# A nanobody against pantetheine-phosphate adenylyltransferase

The starting design was a nanobody modelled against a strand and neighbouring helices of pantetheine-phosphate adenylyltransferase from Eubacteriales. All structures and binding effects described here were computed, not measured.

Target sequence: MTKKAVITGSFNPVTSGHLFLLEQAQKLFDEVYMVILTNPEKTYKLSLEKRLSLLKDAVKPFDNVKIFAYDGFACDFCLSVGANLMLRGVRNDKDLQYELDLRRQNLEYKGIDTMILVTDEKHKNVSSTYVREHGHE

Starting nanobody: QVQLVESGGGLVQPGGRLRLSCAASGFTDEILMMQWYRQSPGTERELVAAILIDSGSTDYGDSVKGRFTISRDNAKTTVYLEMNSLKPEDTATYYCSAVTEIRTYWGRGTQVTVSS

Folding the sequences together gives this model.
Amino acid sequence: MTKKAVITGSFNPVTSGHLFLLEQAQKLFDEVYMVILTNPEKTYKLSLEKRLSLLKDAVKPFDNVKIFAYDGFACDFCLSVGANLMLRGVRNDKDLQYELDLRRQNLEYKGIDTMILVTDEKHKNVSSTYVREHGHE
Amino acid sequence: QVQLVESGGGLVQPGGRLRLSCAASGFTDEILMMQWYRQSPGTERELVAAILIDSGSTDYGDSVKGRFTISRDNAKTTVYLEMNSLKPEDTATYYCSAVTEIRTYWGRGTQVTVSS
Repeated sequence: MTKKAVITGSFNPVTSGHLFLLEQAQKLFDEVYMVILTNPEKTYKLSLEKRLSLLKDAVKPFDNVKIFAYDGFACDFCLSVGANLMLRGVRNDKDLQYELDLRRQNLEYKGIDTMILVTDEKHKNVSSTYVREHGHE
Repeated sequence: QVQLVESGGGLVQPGGRLRLSCAASGFTDEILMMQWYRQSPGTERELVAAILIDSGSTDYGDSVKGRFTISRDNAKTTVYLEMNSLKPEDTATYYCSAVTEIRTYWGRGTQVTVSS
């Protein structure tokens, strides 16, 4: 049975924290989907084209990574590709509470669980906002 | 110009069958996955079926598993939804979607009505 994981996000832009998640996911899963979730009601600082370009460049060192830009619920994407788990990262207590709420909603909606990874110390304070303001780290 | 055109909807009695088609045209980016969704008034869209275009791997929503089959033509530009053992709760507008690296595209939908 092929183990598949889904990493979702706006990737606005992709960060070293996201790449840490991908690195861990490749140790545990056979295929990893990196999914840009689009929301036409949100305004993003970076265009989808730019976010996609940066993401493609960042994942080049990794094997068996597939990129999708998806307009829909993350759980429906998971079901569509036969993925059993979403993978999310947390840096602090505020992130954790947010991710626990999302996990509960996703379990209730379609029974898709979430594996939550704590970002290591060197990535702890990196966010897409930080990267936009200070350059790539 | 990118288009997704659904066809094959209609009125059918409970226990009947229908075959929906979704033809994709005008795409300049590779279609990675095609899906069928459905929506009744006052509800959110529900995933019905999906097919990964390159591998042909398929997946289904629980409510239709065993009754519906998604497939694609040899040219990989048209997907089908064979719907068997139709029930009144299958009544909905059925939408086709195409997912690429750069965005998701939606068709305008085709109506399926199951009633006696």

Numbering runs sequentially along each chain, without an antibody scheme. The binder's CDR3 loop lay along the target strand, with Val99 against target Phe68 and Tyr70, and Thr100 paired backbone to backbone with target Ala69. Binder Glu101 formed a salt bridge with target Lys56, while binder Ile102 rested on target Leu52. From CDR1, Leu32 met target Phe68 and Met33 met target Tyr70, Phe77 and Ser80. From CDR2, Ala50 and Asp59 also leaned on Ser80.

A script chose the substitutions, all in the binder. Each candidate was built on and compared with the baseline, the best design up to that point.

## Around target Leu52 and Lys56

The predicted affinity of p.Leu52Phe + p.Ile102Met, set against the baseline, came out about even. Binder Leu52 had grazed target Tyr33 and Val81, whereas Phe52 lay against target Leu52 and Ile67 in a different pose. Met102 gave up the isoleucine's contact with target Leu52 and only brushed target Pro40. The effects of the two substitutions could not be separated, and neither was kept.

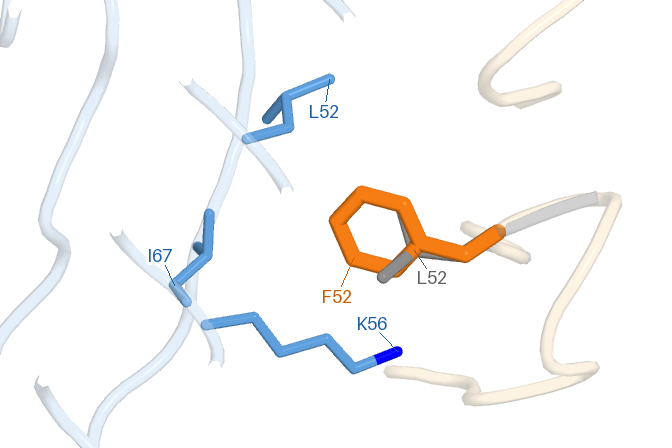
The p.Leu52Phe site near target Leu52, Lys56 and Ile67, with the old binder laid onto the new pose, the old side chain gray, the new one orange and target residues blue. Only one of the repeated predictions is pictured each time, with dashes for its possible hydrogen bonds; the text follows the consensus of the predictions, so the two can differ.

With p.Ile102Asn, binding was predicted to be poorer. The isoleucine's hydrophobic contact with target Leu52 disappeared, the asparagine found no lasting partner, and the binder sat differently. An amide of similar size may have been a poor match for that greasy surface.

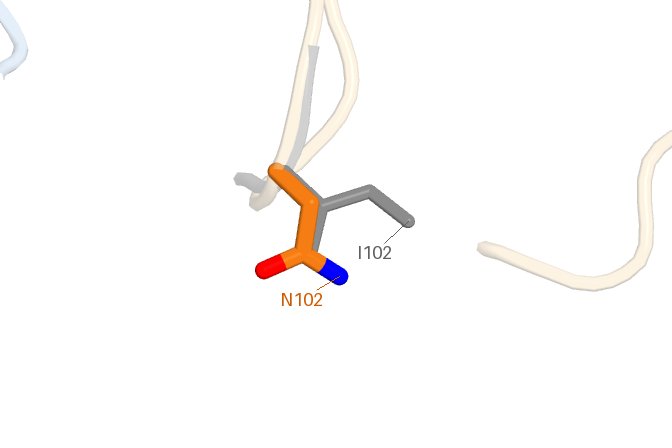
The p.Ile102Asn site, with the old binder laid onto the new pose and no target residue near enough to draw.

In the computations, p.Glu101Gly weakened binding greatly. The salt bridge to target Lys56 was no longer possible, and no reliable pose emerged. Glycine both removes the charge and loosens the backbone, so either effect could have contributed.

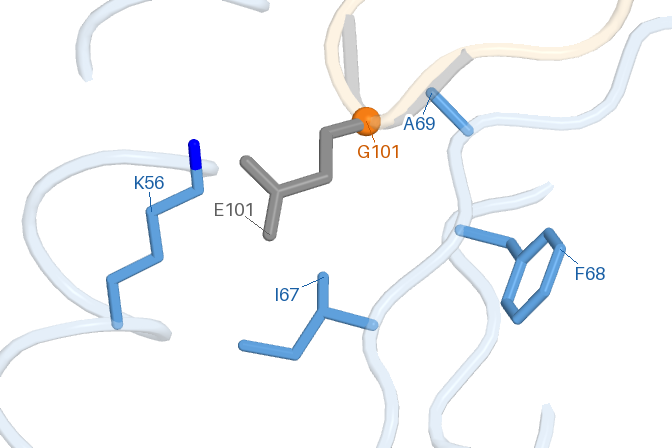
The p.Glu101Gly site with target Lys56, Ile67, Phe68 and Ala69.

In short, the prediction for p.Val99Ser + p.Glu101Ser was much worse. The valine that had covered target Phe68 and Tyr70 went together with the acid that had paired with target Lys56, and the binder could not be placed with confidence. Serine offers neither a hydrophobic surface nor a charge, though each substitution's share remained unknown.

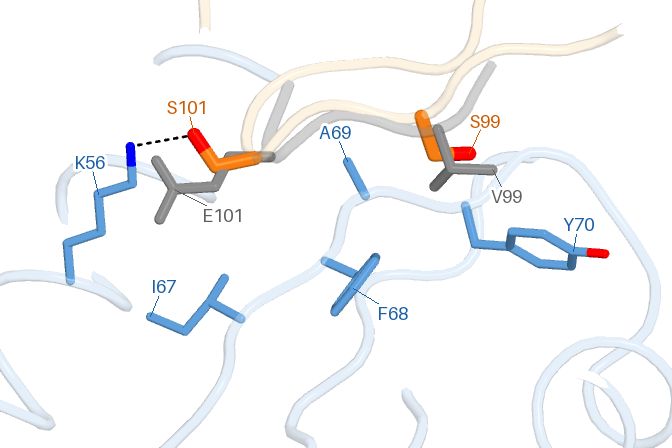
The p.Val99Ser + p.Glu101Ser sites with target Lys56 and Ile67 through Tyr70.

The p.Ile102Ser candidate was expected to be better able to bind the target, and it became the baseline. Where isoleucine had pressed on target Leu52, serine only skimmed target Leu48, Leu52 and Ala69. The gains came elsewhere: binder Glu101 now lay against target Lys56 and Ile67, and binder Asp59 against target Leu79. The smaller side chain plausibly let the loop settle closer, a reminder that a residue matters for what it allows its neighbours to do.

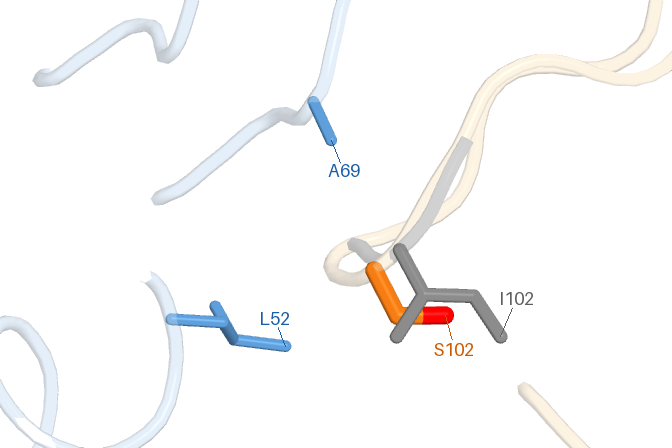
The p.Ile102Ser site with target Leu52 and Ala69.

## CDR2 beside target Ser80 and Val81

The p.Ala50Met candidate's modelled affinity was far lower than the baseline's. Alanine had sat against target Ser80, but methionine met target Phe68 in a shifted pose. Binder Met33 lost target Tyr70, binder Asp59 lost target Leu79, and binder Thr100 lost its backbone bond to target Ala69. There was probably too little room beside the helix for a long side chain.

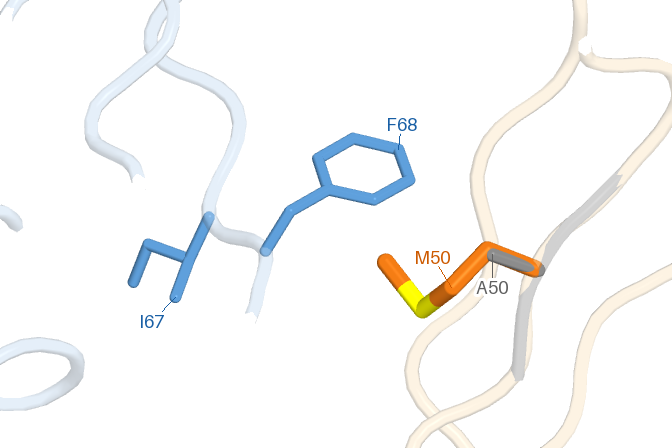
The p.Ala50Met site with target Ile67 and Phe68, the old binder laid onto the new pose.

Tried alone, p.Leu52Phe came out behind the baseline in predicted affinity. Binder Leu52 had rested on target Val81, while the phenylalanine lay against target Leu52, Lys56 and Ile67 in another pose. Both candidates carrying this ring had repositioned the binder without improving it, which suggested that a new hydrophobic contact was not enough to make a new pose worthwhile.

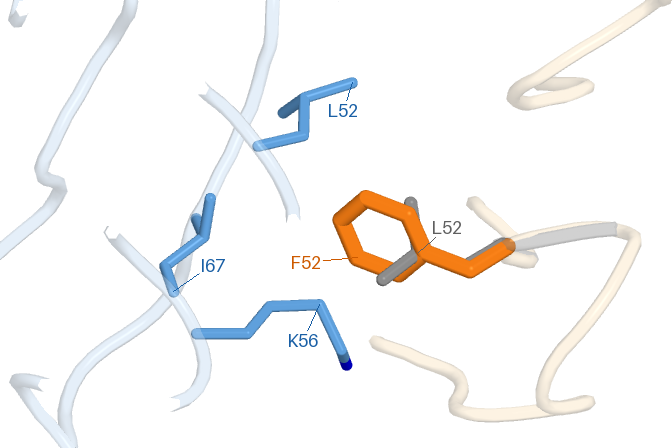
The p.Leu52Phe site with target Leu52, Lys56 and Ile67, the old binder laid onto the new pose.

## CDR3 along the target strand

Making p.Thr100Ile was expected to give poorer binding. Threonine's backbone had been hydrogen-bonded to target Ala69, whereas isoleucine held no persistent contact and the pose changed. Isoleucine has the same backbone groups, so the contacts alone did not explain this. Its extra bulk or lack of a hydroxyl may have altered the loop's shape.

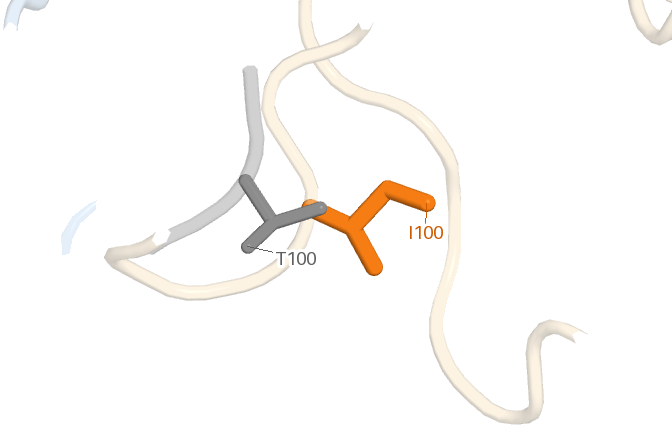
The p.Thr100Ile site, with the old binder laid onto the new pose and no target residue within drawing range.

The p.Ser102Glu substitution was predicted to weaken binding sharply. Serine's light touch on target Leu48, Leu52 and Ala69 gave way to no stable contact at all. Those nonpolar residues offer a carboxylate no charged partner, and glutamate was probably too long as well.

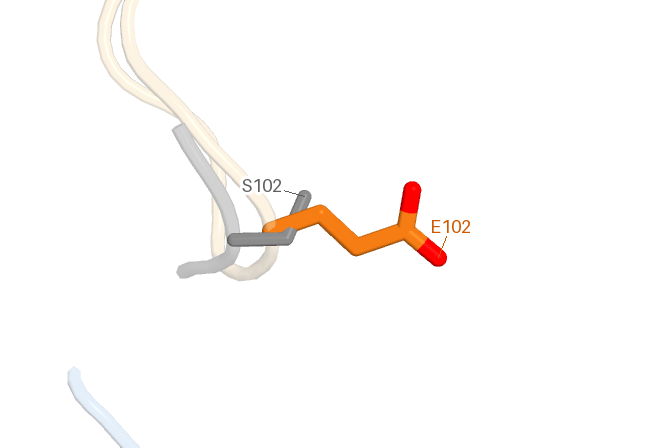
The p.Ser102Glu site, with the old binder laid onto the new pose and no target residue close enough to show.

For p.Val99Thr + p.Thr100Arg, the computed verdict was far worse. The original residues had covered target Phe68 and Tyr70 and paired with target Ala69, but this candidate had no trustworthy pose. A hydroxyl facing the aromatic rings or a long cation beside the strand could each have been responsible.

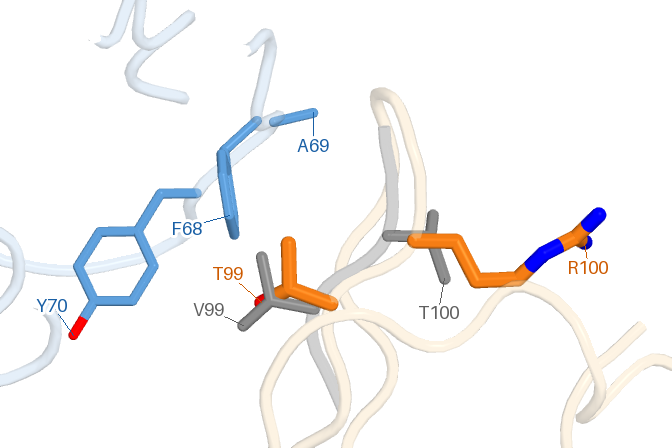
The p.Val99Thr + p.Thr100Arg sites with target Phe68, Ala69 and Tyr70, the candidate laid onto the baseline's pose.

The p.Val99Ile candidate was predicted to be much less able to bind. Valine had fitted against target Phe68 and Tyr70, while isoleucine touched target Ala69 in a different pose. Only one carbon had been added, so this site seemed to demand a particular shape as well as hydrophobicity.

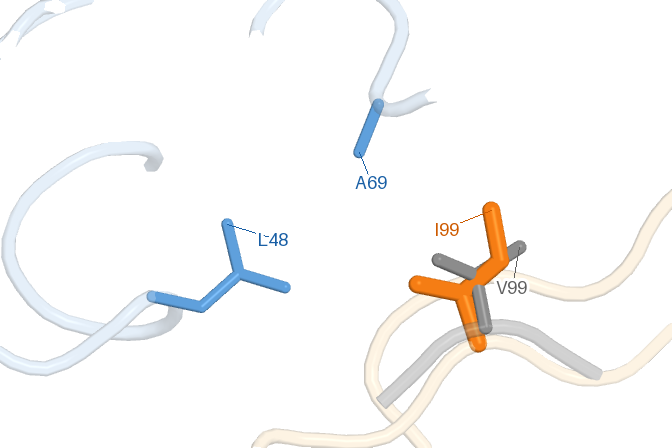
The p.Val99Ile site with target Leu48 and Ala69, the old binder laid onto the new pose.

## The loops across the binding face

With p.Ala50Asp, computed affinity fell far below the baseline's. Alanine's contact with target Ser80 was lost along with any dependable pose. As with methionine, crowding was a likely cause, perhaps compounded here by burying a charge near target Asp76.

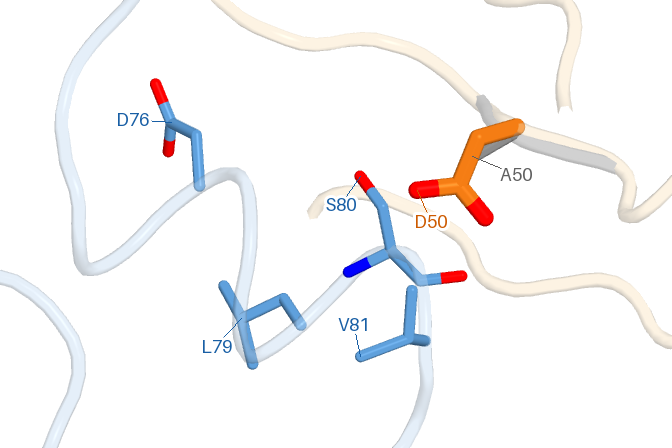
The p.Ala50Asp site with target Asp76, Leu79, Ser80 and Val81, the candidate laid onto the baseline's pose.

The predicted affinity of p.Ser102Gly came out far behind. Glycine skimmed target Leu48, Leu52 and Ala69 just as serine had. However, binder Thr100 and Thr104 lost their backbone pairing with target Ala69, and binder Met33 lost target Tyr70. Smallness was evidently insufficient, perhaps because glycine left the loop too flexible to hold against the strand.

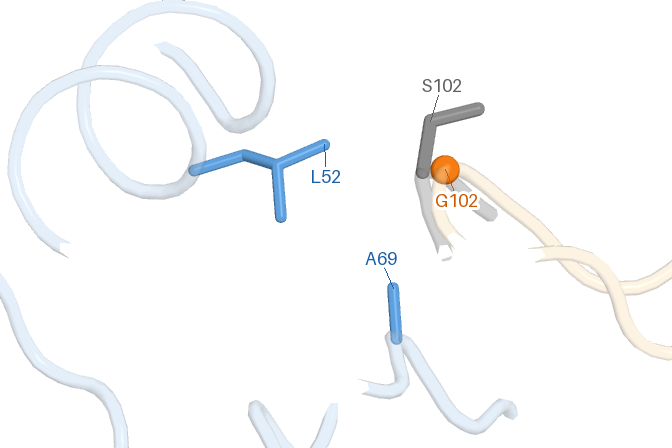
The p.Ser102Gly site with target Leu52 and Ala69.

With p.Leu32Gln + p.Ser55Gly, binding was predicted to be better, and the pair entered the baseline. Gln32 kept leucine's contact with target Phe68 and added a hydrogen bond to the backbone of target Ile67. Glutamine suits such a spot because its stem can lie on a ring while its amide reaches a backbone group. Binder position 55 had no lasting contact before or after, and binder Thr104 lost its backbone pairing with target Ala69. The new bond was a plausible source of the gain, but neither substitution was tested alone.

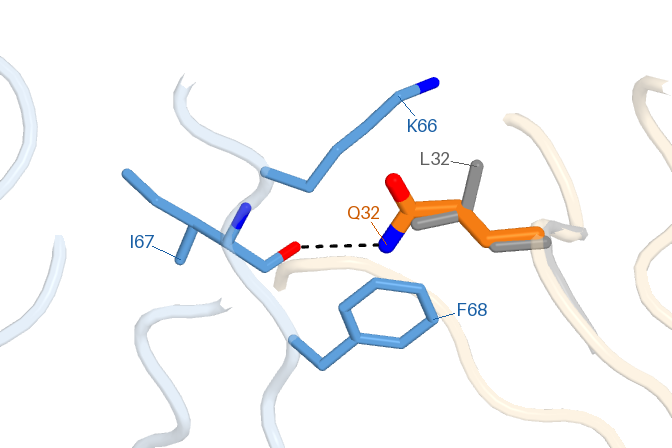
The p.Leu32Gln site with target Lys66, Ile67 and Phe68.

In the modelling, p.Leu52Trp + p.Glu101Leu weakened binding severely, leaving no credible pose. Binder Leu52 had rested on target Val81. Binder Glu101 had lain against target Lys56 and Ile67, formed the salt bridge and paired its backbone with target Ala69. Earlier candidates had cast doubt on both a ring at 52 and losing the acid at 101, so either could have been at fault.

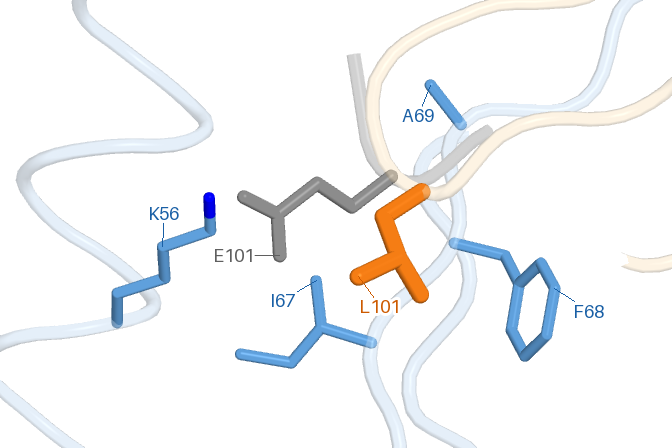
The p.Glu101Leu site with target Lys56, Ile67, Phe68 and Ala69.

## The interface as a whole

The best design carried p.Leu32Gln + p.Ser55Gly + p.Ile102Ser. It was predicted to bind far better than the starting nanobody, although confidence in its modelled interface was only moderate.

Final nanobody: QVQLVESGGGLVQPGGRLRLSCAASGFTDEIQMMQWYRQSPGTERELVAAILIDGGSTDYGDSVKGRFTISRDNAKTTVYLEMNSLKPEDTATYYCSAVTESRTYWGRGTQVTVSS

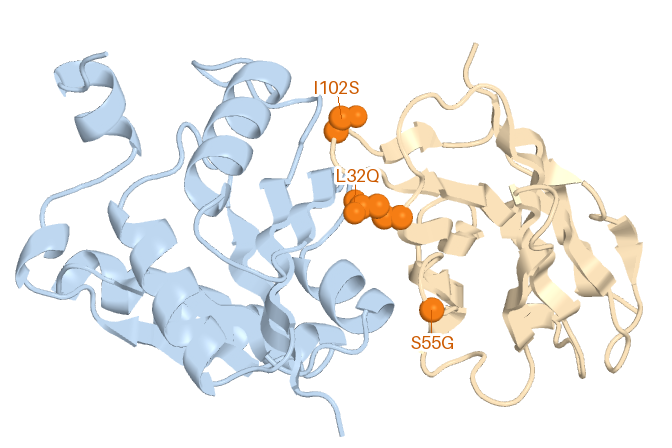
The whole final complex, with the target pale blue, the binder pale orange and side chains that differ from the start as orange spheres.

The predictions favored a binder whose CDR3 lay closely along the target strand at Ala69. That meant valine at 99 against target Phe68 and Tyr70, threonine at 100 in the backbone pairing, glutamate at 101 for target Lys56, and a small serine at 102. In CDR2, they favored alanine at 50 against target Ser80 and leucine at 52 against target Val81. Glutamine at 32, reaching the target Ile67 backbone, was favored in company with glycine at 55.

Unvaried binder residues completed the modelled interface. Met33, Gln35 and Tyr37 surrounded target Tyr70, Arg45, Thr104 and Trp106 engaged target Asp71, and Leu47 and Asp59 lay against the helix bearing target Asp76 and Ser80.

The predictions argued against extra bulk at binder positions 50, 52, 99 and 100, an acid at 50 or 102, asparagine or glycine at 102, and loss of the glutamate at 101.